A small binder for this target, a serine/threonine-specific protein phosphatase domain-containing protein from Chromatiaceae, faces a chemically mixed surface. Hydrophobic side chains lie among amides, acids and arginines, so covering the greasy parts risks stripping water from polar groups that then need new partners.

The target sequence was: MLGDLHGMAHALERLLDLAGFDRACDLVWSLGDLIDRGPYSQRCLELLDEPWFRAIRGNHEQLLLDAADDRDAWLQWTVNGGDWSLGYAWDDPALRARLAALPWACELTTQVGRIGLVHADVDRTCDWPQLLAALAADRGLTRQTALWSRSSANQAMRGLPGRQVPGVDLVLVGHTIMTRSFQWGNLWFMDSGAVVTDDPSAALSMLEVHPTLKLWSLPTAHDPITSQWWSGQMDRVAAAQARRSSGSGARAPGSVPGDQEGDQARPP

The starting minibinder, 74 residues long, was: MILFDVEQGIYIGEDDGRRYVLFRIYVYDSGRGGRTTLIDEFEFDVARDDSPWEFIRRYVAELRAELERERRRR

Co-folded model of the target and the binder:
Amino acid sequence: MLGDLHGMAHALERLLDLAGFDRACDLVWSLGDLIDRGPYSQRCLELLDEPWFRAIRGNHEQLLLDAADDRDAWLQWTVNGGDWSLGYAWDDPALRARLAALPWACELTTQVGRIGLVHADVDRTCDWPQLLAALAADRGLTRQTALWSRSSANQAMRGLPGRQVPGVDLVLVGHTIMTRSFQWGNLWFMDSGAVVTDDPSAALSMLEVHPTLKLWSLPTAHDPITSQWWSGQMDRVAAAQARRSSGSGARAPGSVPGDQEGDQARPP
Amino acid sequence: MILFDVEQGIYIGEDDGRRYVLFRIYVYDSGRGGRTTLIDEFEFDVARDDSPWEFIRRYVAELRAELERERRRR
Repeated sequence: MLGDLHGMAHALERLLDLAGFDRACDLVWSLGDLIDRGPYSQRCLELLDEPWFRAIRGNHEQLLLDAADDRDAWLQWTVNGGDWSLGYAWDDPALRARLAALPWACELTTQVGRIGLVHADVDRTCDWPQLLAALAADRGLTRQTALWSRSSANQAMRGLPGRQVPGVDLVLVGHTIMTRSFQWGNLWFMDSGAVVTDDPSAALSMLEVHPTLKLWSLPTAHDPITSQWWSGQMDRVAAAQARRSSGSGARAPGSVPGDQEGDQARPP
Repeated sequence: MILFDVEQGIYIGEDDGRRYVLFRIYVYDSGRGGRTTLIDEFEFDVARDDSPWEFIRRYVAELRAELERERRRR
């Protein structure tokens, strides 16, 4: 099981090599957040076509899905790192169908027990079967918690006692960047901030469940491809801010007159 | 490195039963021990306010610029 990827497809390749992963025999389950922030979001989406790669839906995939139907959702996505999608067919119906088919949660039967996968958190009012039923019914508050909650991660960072989610042996979660992957009660935090390569703790984490639990961690601190990508992003931000500071001739985002008028033929 | 994570949710106020949209603005700053922190919350009455996203977008842009300046001073 794989923590938040955020466009780090090249780091995944190195982690799989490190672990001796056999693409003919082995399977990866991602906890979502395949896209945004890092250099290879498109390559990470292409992993969904691989027979050895499976995923649940992260909040960043849900933002992409929502953006096609709602300008406010598109604005939320761009604020959350979705700007890489300019010039990419992110609204392609085939891509959206693949992402919409990703579950918000799943359960895997493994040699080490029943393992629940959910992107962010489990609602405090739910046992595991109740969470699955509530998500299948598309209950909005449960979906919001499953994709966005930092409650368990914050409690773990404060040193509070580990949570026990009833009805499952282990639950893997991502979303909140931790300094390392670790277990807290029957929750396991899998986001070790692979994309934040100026953090010395940055790593891509993978939990192997055969024959026993084994944590693989690939350090990503100072990864040269991603560090160069971030330098380019900062240059683009500085240039955009300079244009806004001058004020002259600039258009407000989302207020461009032609963006909404008869543009169904435009690329995304 | 500074990452923004803006959560939007609609809820019913416990005291008045009105519908609100809540924005939670989280920031990850590698220079602050690599932690994601809630920096601000904004609450808008769904019945009274038009879409608040122009305000949120501007707030995030201004906060990003401020945080980047502070990092450069350190």

Every structure and every change in binding described here came from computation, not experiment. At the outset, the binder's first strand made backbone hydrogen bonds to the target, while W53 and V60 of its helix rested on the target helix running from D72 to V79. Each new design was made from the best so far, called the working design.

What Q8L did to predicted binding, relative to the starting design, was reduce it sharply. Binder Q8, in the first strand, had made a backbone hydrogen bond to target Q144, and the variant could not be placed reliably. Leucine has the same backbone groups, so that contact alone did not explain the loss.

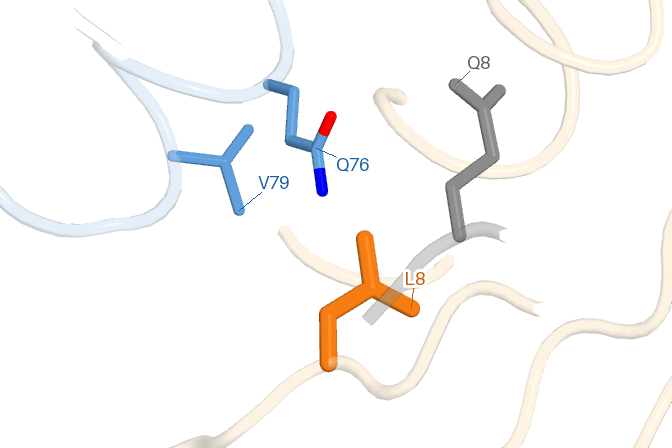
Q8L laid onto the earlier pose near target Q76 and V79, with the old side chain gray, the new one orange and target residues blue. Throughout, dashed lines are the polar contacts of just the one model drawn; the text goes by what most predictions agree on, which may be fewer bonds.

L3F/T36R/R71K was a large loss for predicted binding, and no dependable pose emerged. Binder L3 had nestled against target R37, V196 and W230, loop residue T36 had touched target R150, and the binder's helical R71 had formed a salt bridge with target D198. Crowding by phenylalanine or repulsion between arginines was plausible, but neither was tested alone.

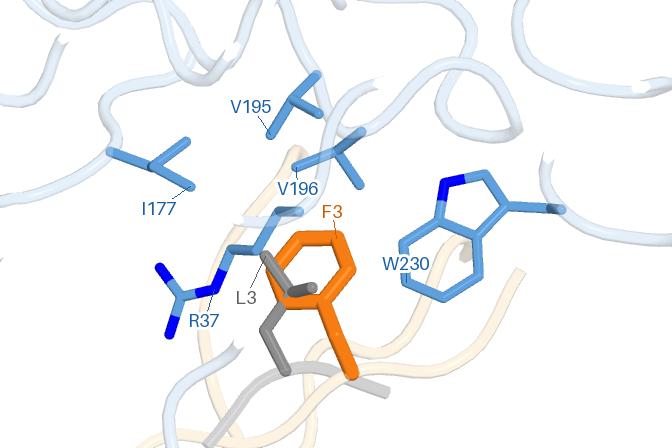
L3F with target R37, I177, V195, V196 and W230.

L3P/A61G/A65S: a far worse binder by prediction, again without a trustworthy placement. In the binder's helix, A61 had only grazed target Q241, and A65 had no lasting partner. Proline may have distorted the first strand and given up the leucine's contacts, while glycine and serine may have loosened the helix.

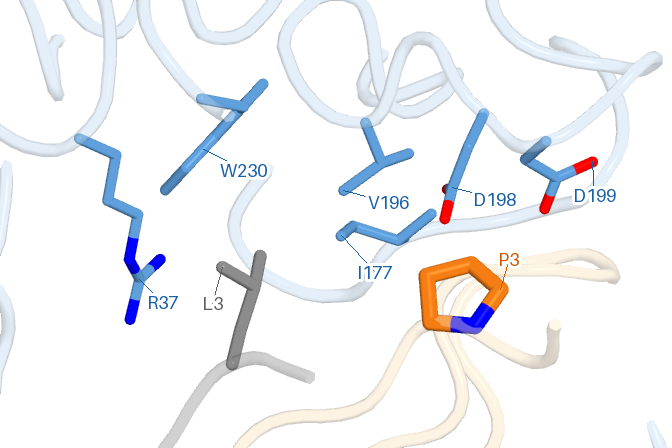
L3P laid onto the earlier pose, with target R37, I177, V196, D198, D199 and W230.

Following I10K/R57F, the complex showed improved predicted binding, and this became the working design. In the binder's helix, R57 had merely brushed target L75, whereas F57 settled against target V79 in a shifted pose. An aromatic ring probably suited this hydrophobic patch better than a charge did. Binder position 10 had no persistent contact before or after, although a contribution from the lysine could not be excluded.

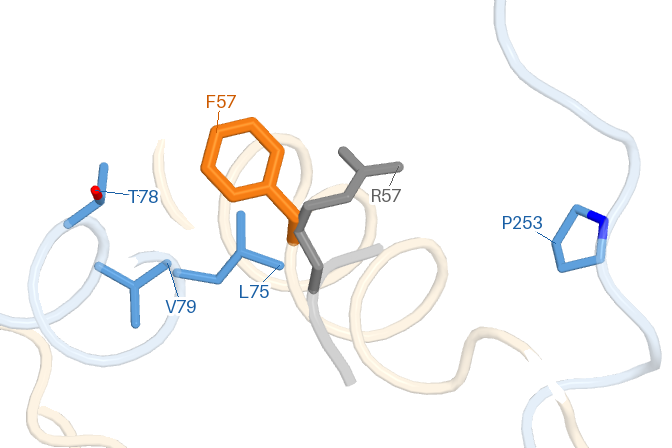
R57F with target L75, T78, V79 and P253.

What L22V/G33R did to modelled binding was essentially nothing, and the working design stood. The pose shifted, but neither the second-strand position nor the loop position engaged the target before or after mutation.

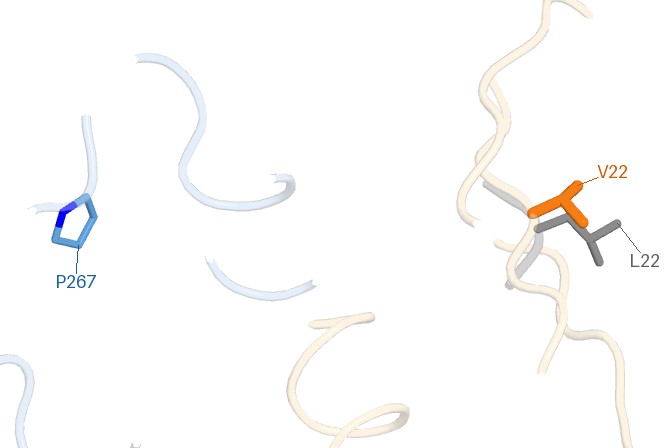
L22V with target P267.

Q8L/G9Q/Y28F was a gain for predicted binding and was carried forward. Binder L8 traded hydrogen bonds with target Q76 and Q144 for glancing contacts, and Q9 reached target P267, where glycine had made no contact. In the second strand, F28 stayed against target I177 and V196 but lost the tyrosine's hydrogen bond to D199. As the pose adjusted, binder R35 met target M157 and binder W53 hydrogen-bonded to target D72. Q8L had been very damaging alone, so its effect apparently depended on the surrounding sequence, and no single mutation could claim this gain.

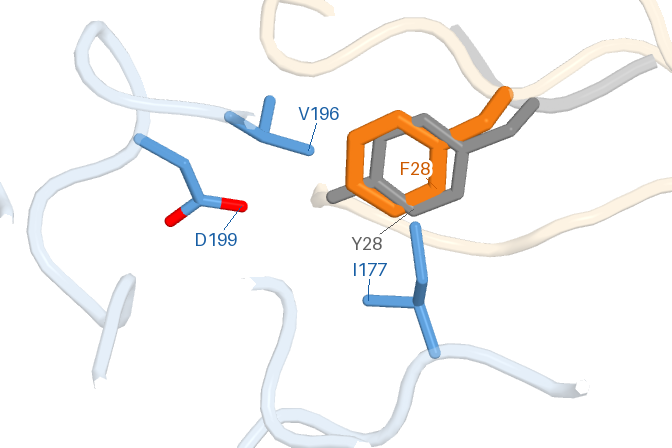
Y28F with target I177, V196 and D199.

M1S/D50E: a worse binder in the prediction, and not kept. The binder's N-terminal M1 had lain across target V195, V196, D198 and W230, with a backbone hydrogen bond to D198. Serine touched only D198, and the binder took a different pose. Loop position 50 made no contact either way, which suggested that lost hydrophobic cover was the cause.

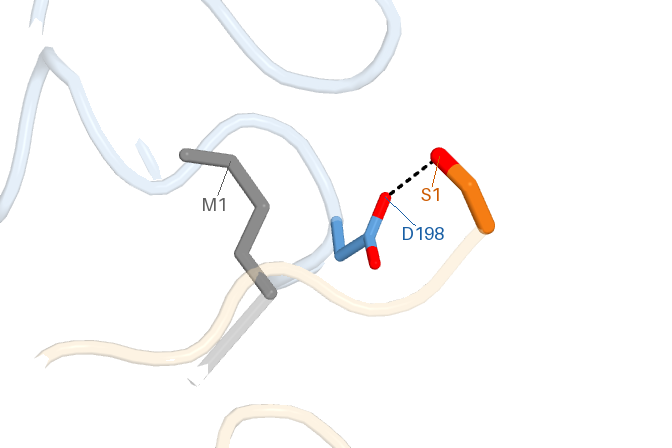
M1S with target D198, the old binder laid onto the new pose.

Following R24I/E43R, computed binding was about unchanged, and the mutations were set aside. These positions in the binder's second and third strands held no stable target contact in either version, though the pose moved.

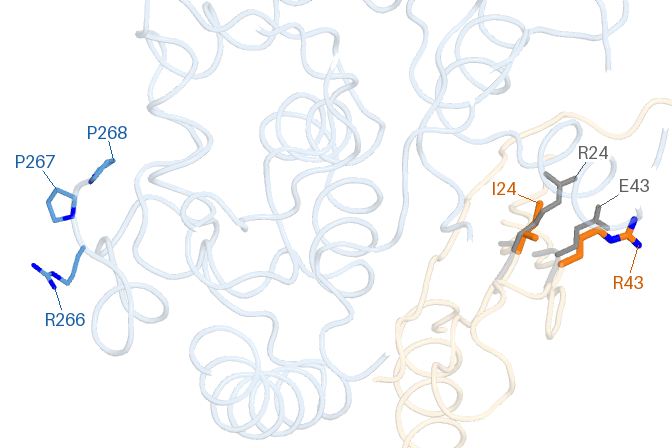
R24I/E43R with target R266, P267 and P268.

What E7Q did to predicted binding was next to nothing, so it was not adopted. Binder E7 had hydrogen-bonded to target Q144 and leaned on W148. Glutamine stayed against W148 and bonded to its backbone instead, while binder D5 also reached W148 in a shifted pose. One polar contact seemed to have replaced another of similar worth.

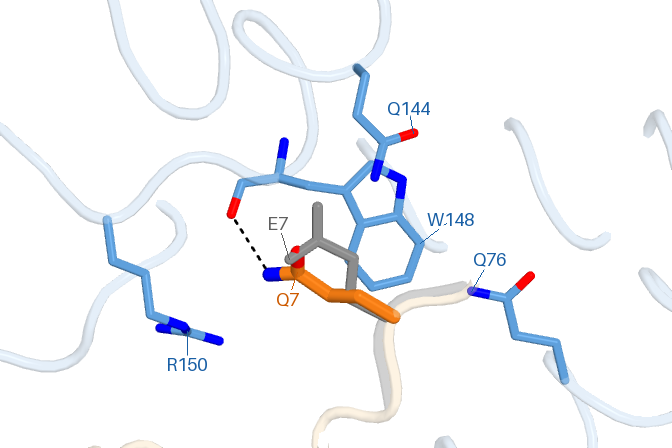
E7Q with target Q76, Q144, W148 and R150.

S51D was a gain for modelled binding and joined the working design. The serine, in a binder loop, had had no regular partner, but aspartate formed a salt bridge with target R71. Because this mutation came alone, the gain could be assigned to it, most likely through the new charge pair.

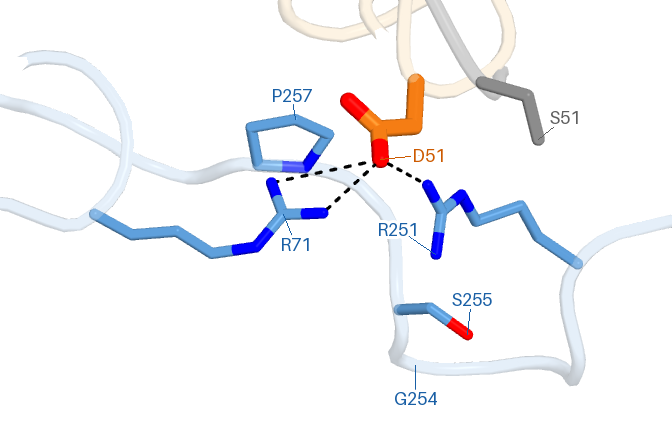
S51D with target R71, R251, G254, S255 and P257.

E7Q/V21K: a better predicted binder, and the next working design. In the second strand, V21 had not engaged the target, whereas K21 formed a salt bridge with target D72. Binder Q7 remained on target W148 without the bond to Q144, and binder D5, L8 and F57 gained contacts with target W148, D72 and Q241, respectively. Since E7Q alone had been neutral, the lysine was the likelier source, although that comparison predated S51D.

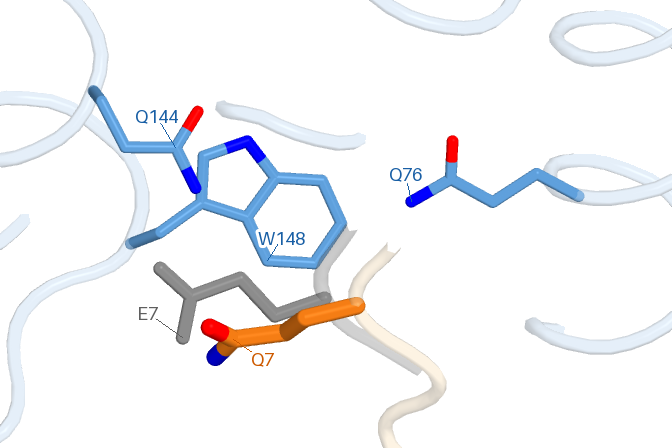
E7Q with target Q76, Q144 and W148.

Following R32A/D45P, the complex showed impaired predicted binding, and both mutations were dropped. Neither binder position contacted the target before or after, yet binder F57 lost its contact with target T78. Direct contacts did not explain this, though proline in the third strand may have disturbed the fold.

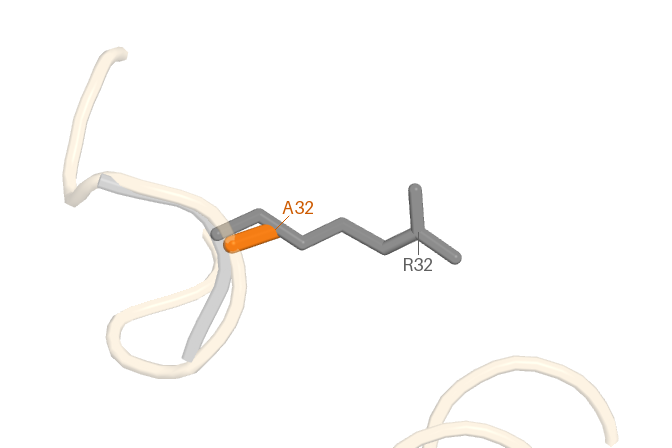
R32A, with no target residue close enough to be drawn.

What T36W/W53M did to computed binding was reduce it, leaving the working design in place. Binder W36 kept the threonine's contact with target R150 and added T176 and I177. However, binder W53 had covered target D72, L75 and Q76 and hydrogen-bonded to D72, while methionine touched only target R71 and L75. The shifted pose brought binder F23 and I56 onto target L75 but separated binder F57 from target V79 and binder R64 from target Q233. The added contacts apparently did not repay those lost.

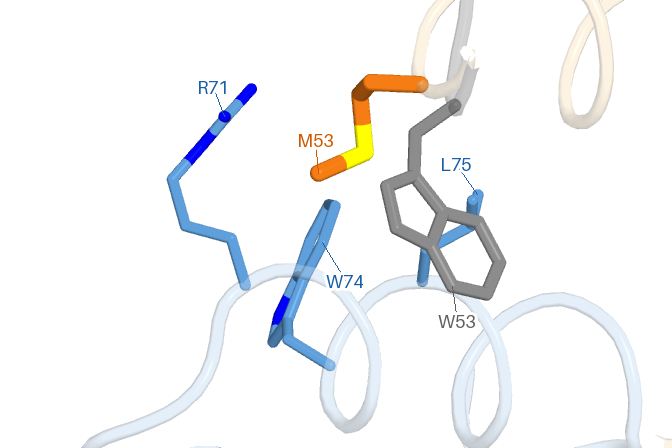
W53M with target R71, W74 and L75, the old binder laid onto the new pose.

R19S/R64Y was a loss for predicted binding and was discarded. Binder position 19 stayed clear of the target. In the helix, R64 had stretched along target W230 and M234 and hydrogen-bonded to Q233, whereas tyrosine kept only M234, and contacts rearranged elsewhere as the pose shifted. Arginine's long chain and polar tip may have matched this spot better than a rigid ring.

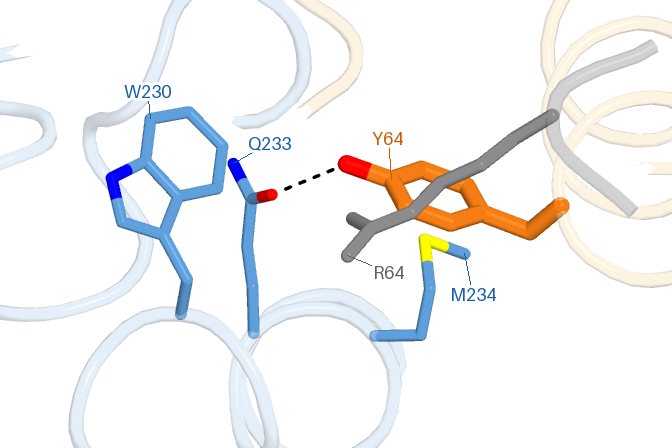
R64Y with target W230, Q233 and M234.

D51A/R71I: a weaker binder as modelled, also not kept. The salt bridges from binder D51 to target R71 and from binder R71 to target D198 both vanished, and neither replacement found a partner. The binder's helix also lost contacts with target Q233 and Q241. This supported the value of the charge pairs without separating their shares.

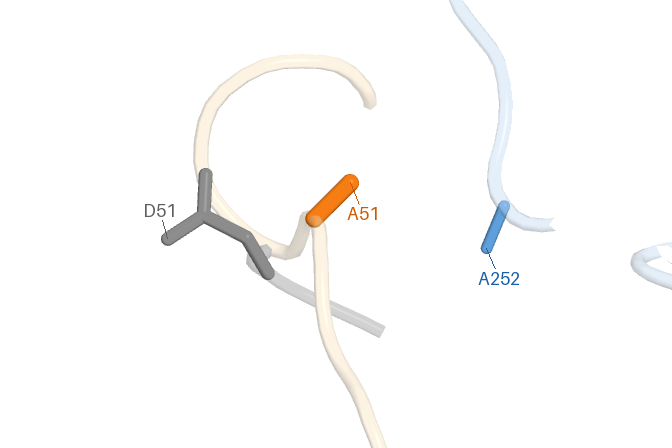
D51A with target A252, the old binder laid onto the new pose.

Following M1R/Y11A, the complex showed severely impaired predicted binding. Binder R1 retained target V196, W230 and the backbone bond to D198 and added a hydrogen bond to T197, but lost V195. In the first strand, alanine gave up Y11's contact with target R266, and the binder's helix again let go of target Q233 and Q241. A charge on a hydrophobic patch, the missing aromatic ring, or both could have been responsible.

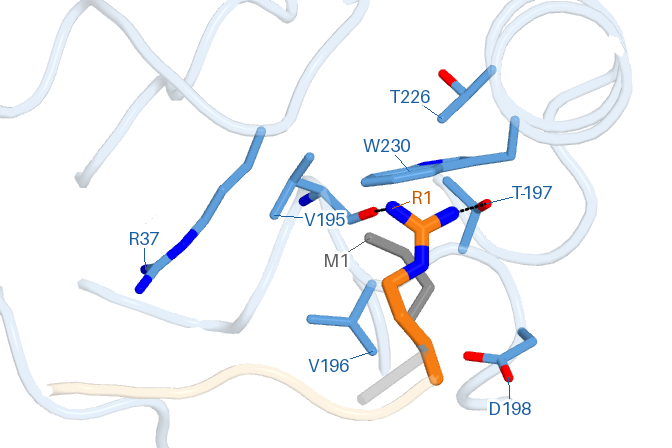
M1R with target R37, V195, V196, T197, D198, T226 and W230.

The best design overall therefore carried E7Q/Q8L/G9Q/I10K/V21K/Y28F/S51D/R57F. It was predicted to bind far better than the start, with a confidently modelled interface.

Its sequence was: MILFDVQLQKYIGEDDGRRYKLFRIYVFDSGRGGRTTLIDEFEFDVARDDDPWEFIFRYVAELRAELERERRRR

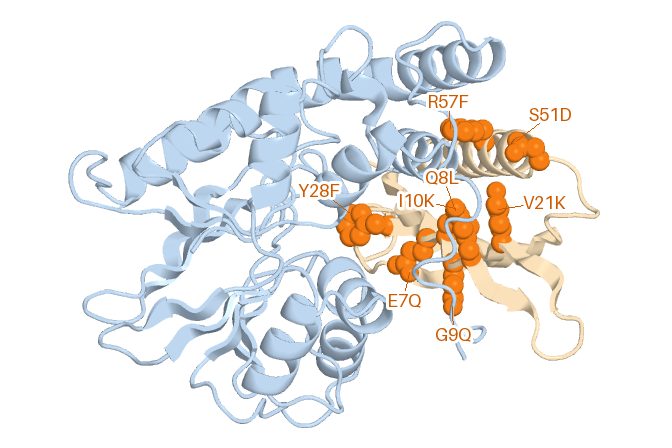
The whole final complex, with the target pale blue, the binder pale orange and side chains that differ from the start as orange spheres.

For this target, the predictions favored a first strand held by backbone hydrogen bonds, from binder F4 to target R37 and from binder V6 to target Q76 and N80. Around it they favored hydrophobic side chains: binder M1, L3 and F28 over the patch formed by target I177, V195, V196 and W230, and aromatic W53 and F57 along the target helix bearing L75 and V79.

They also favored complementary charges, most clearly an acid at binder position 51 facing target R71, and probably a lysine at 21 facing target D72. In the final model, binder K10 also paired with target D70 and D72, binder D5 with target R150, binder E41 and E43 with target R266, and binder R71 with target D198. The changes to avoid, judged mostly from combined mutations, were prolines in the strands, small or charged residues at position 1, a bulkier ring at 3, replacement of binder Y11, W53 or R64, and removal of the salt bridges at binder positions 51 and 71.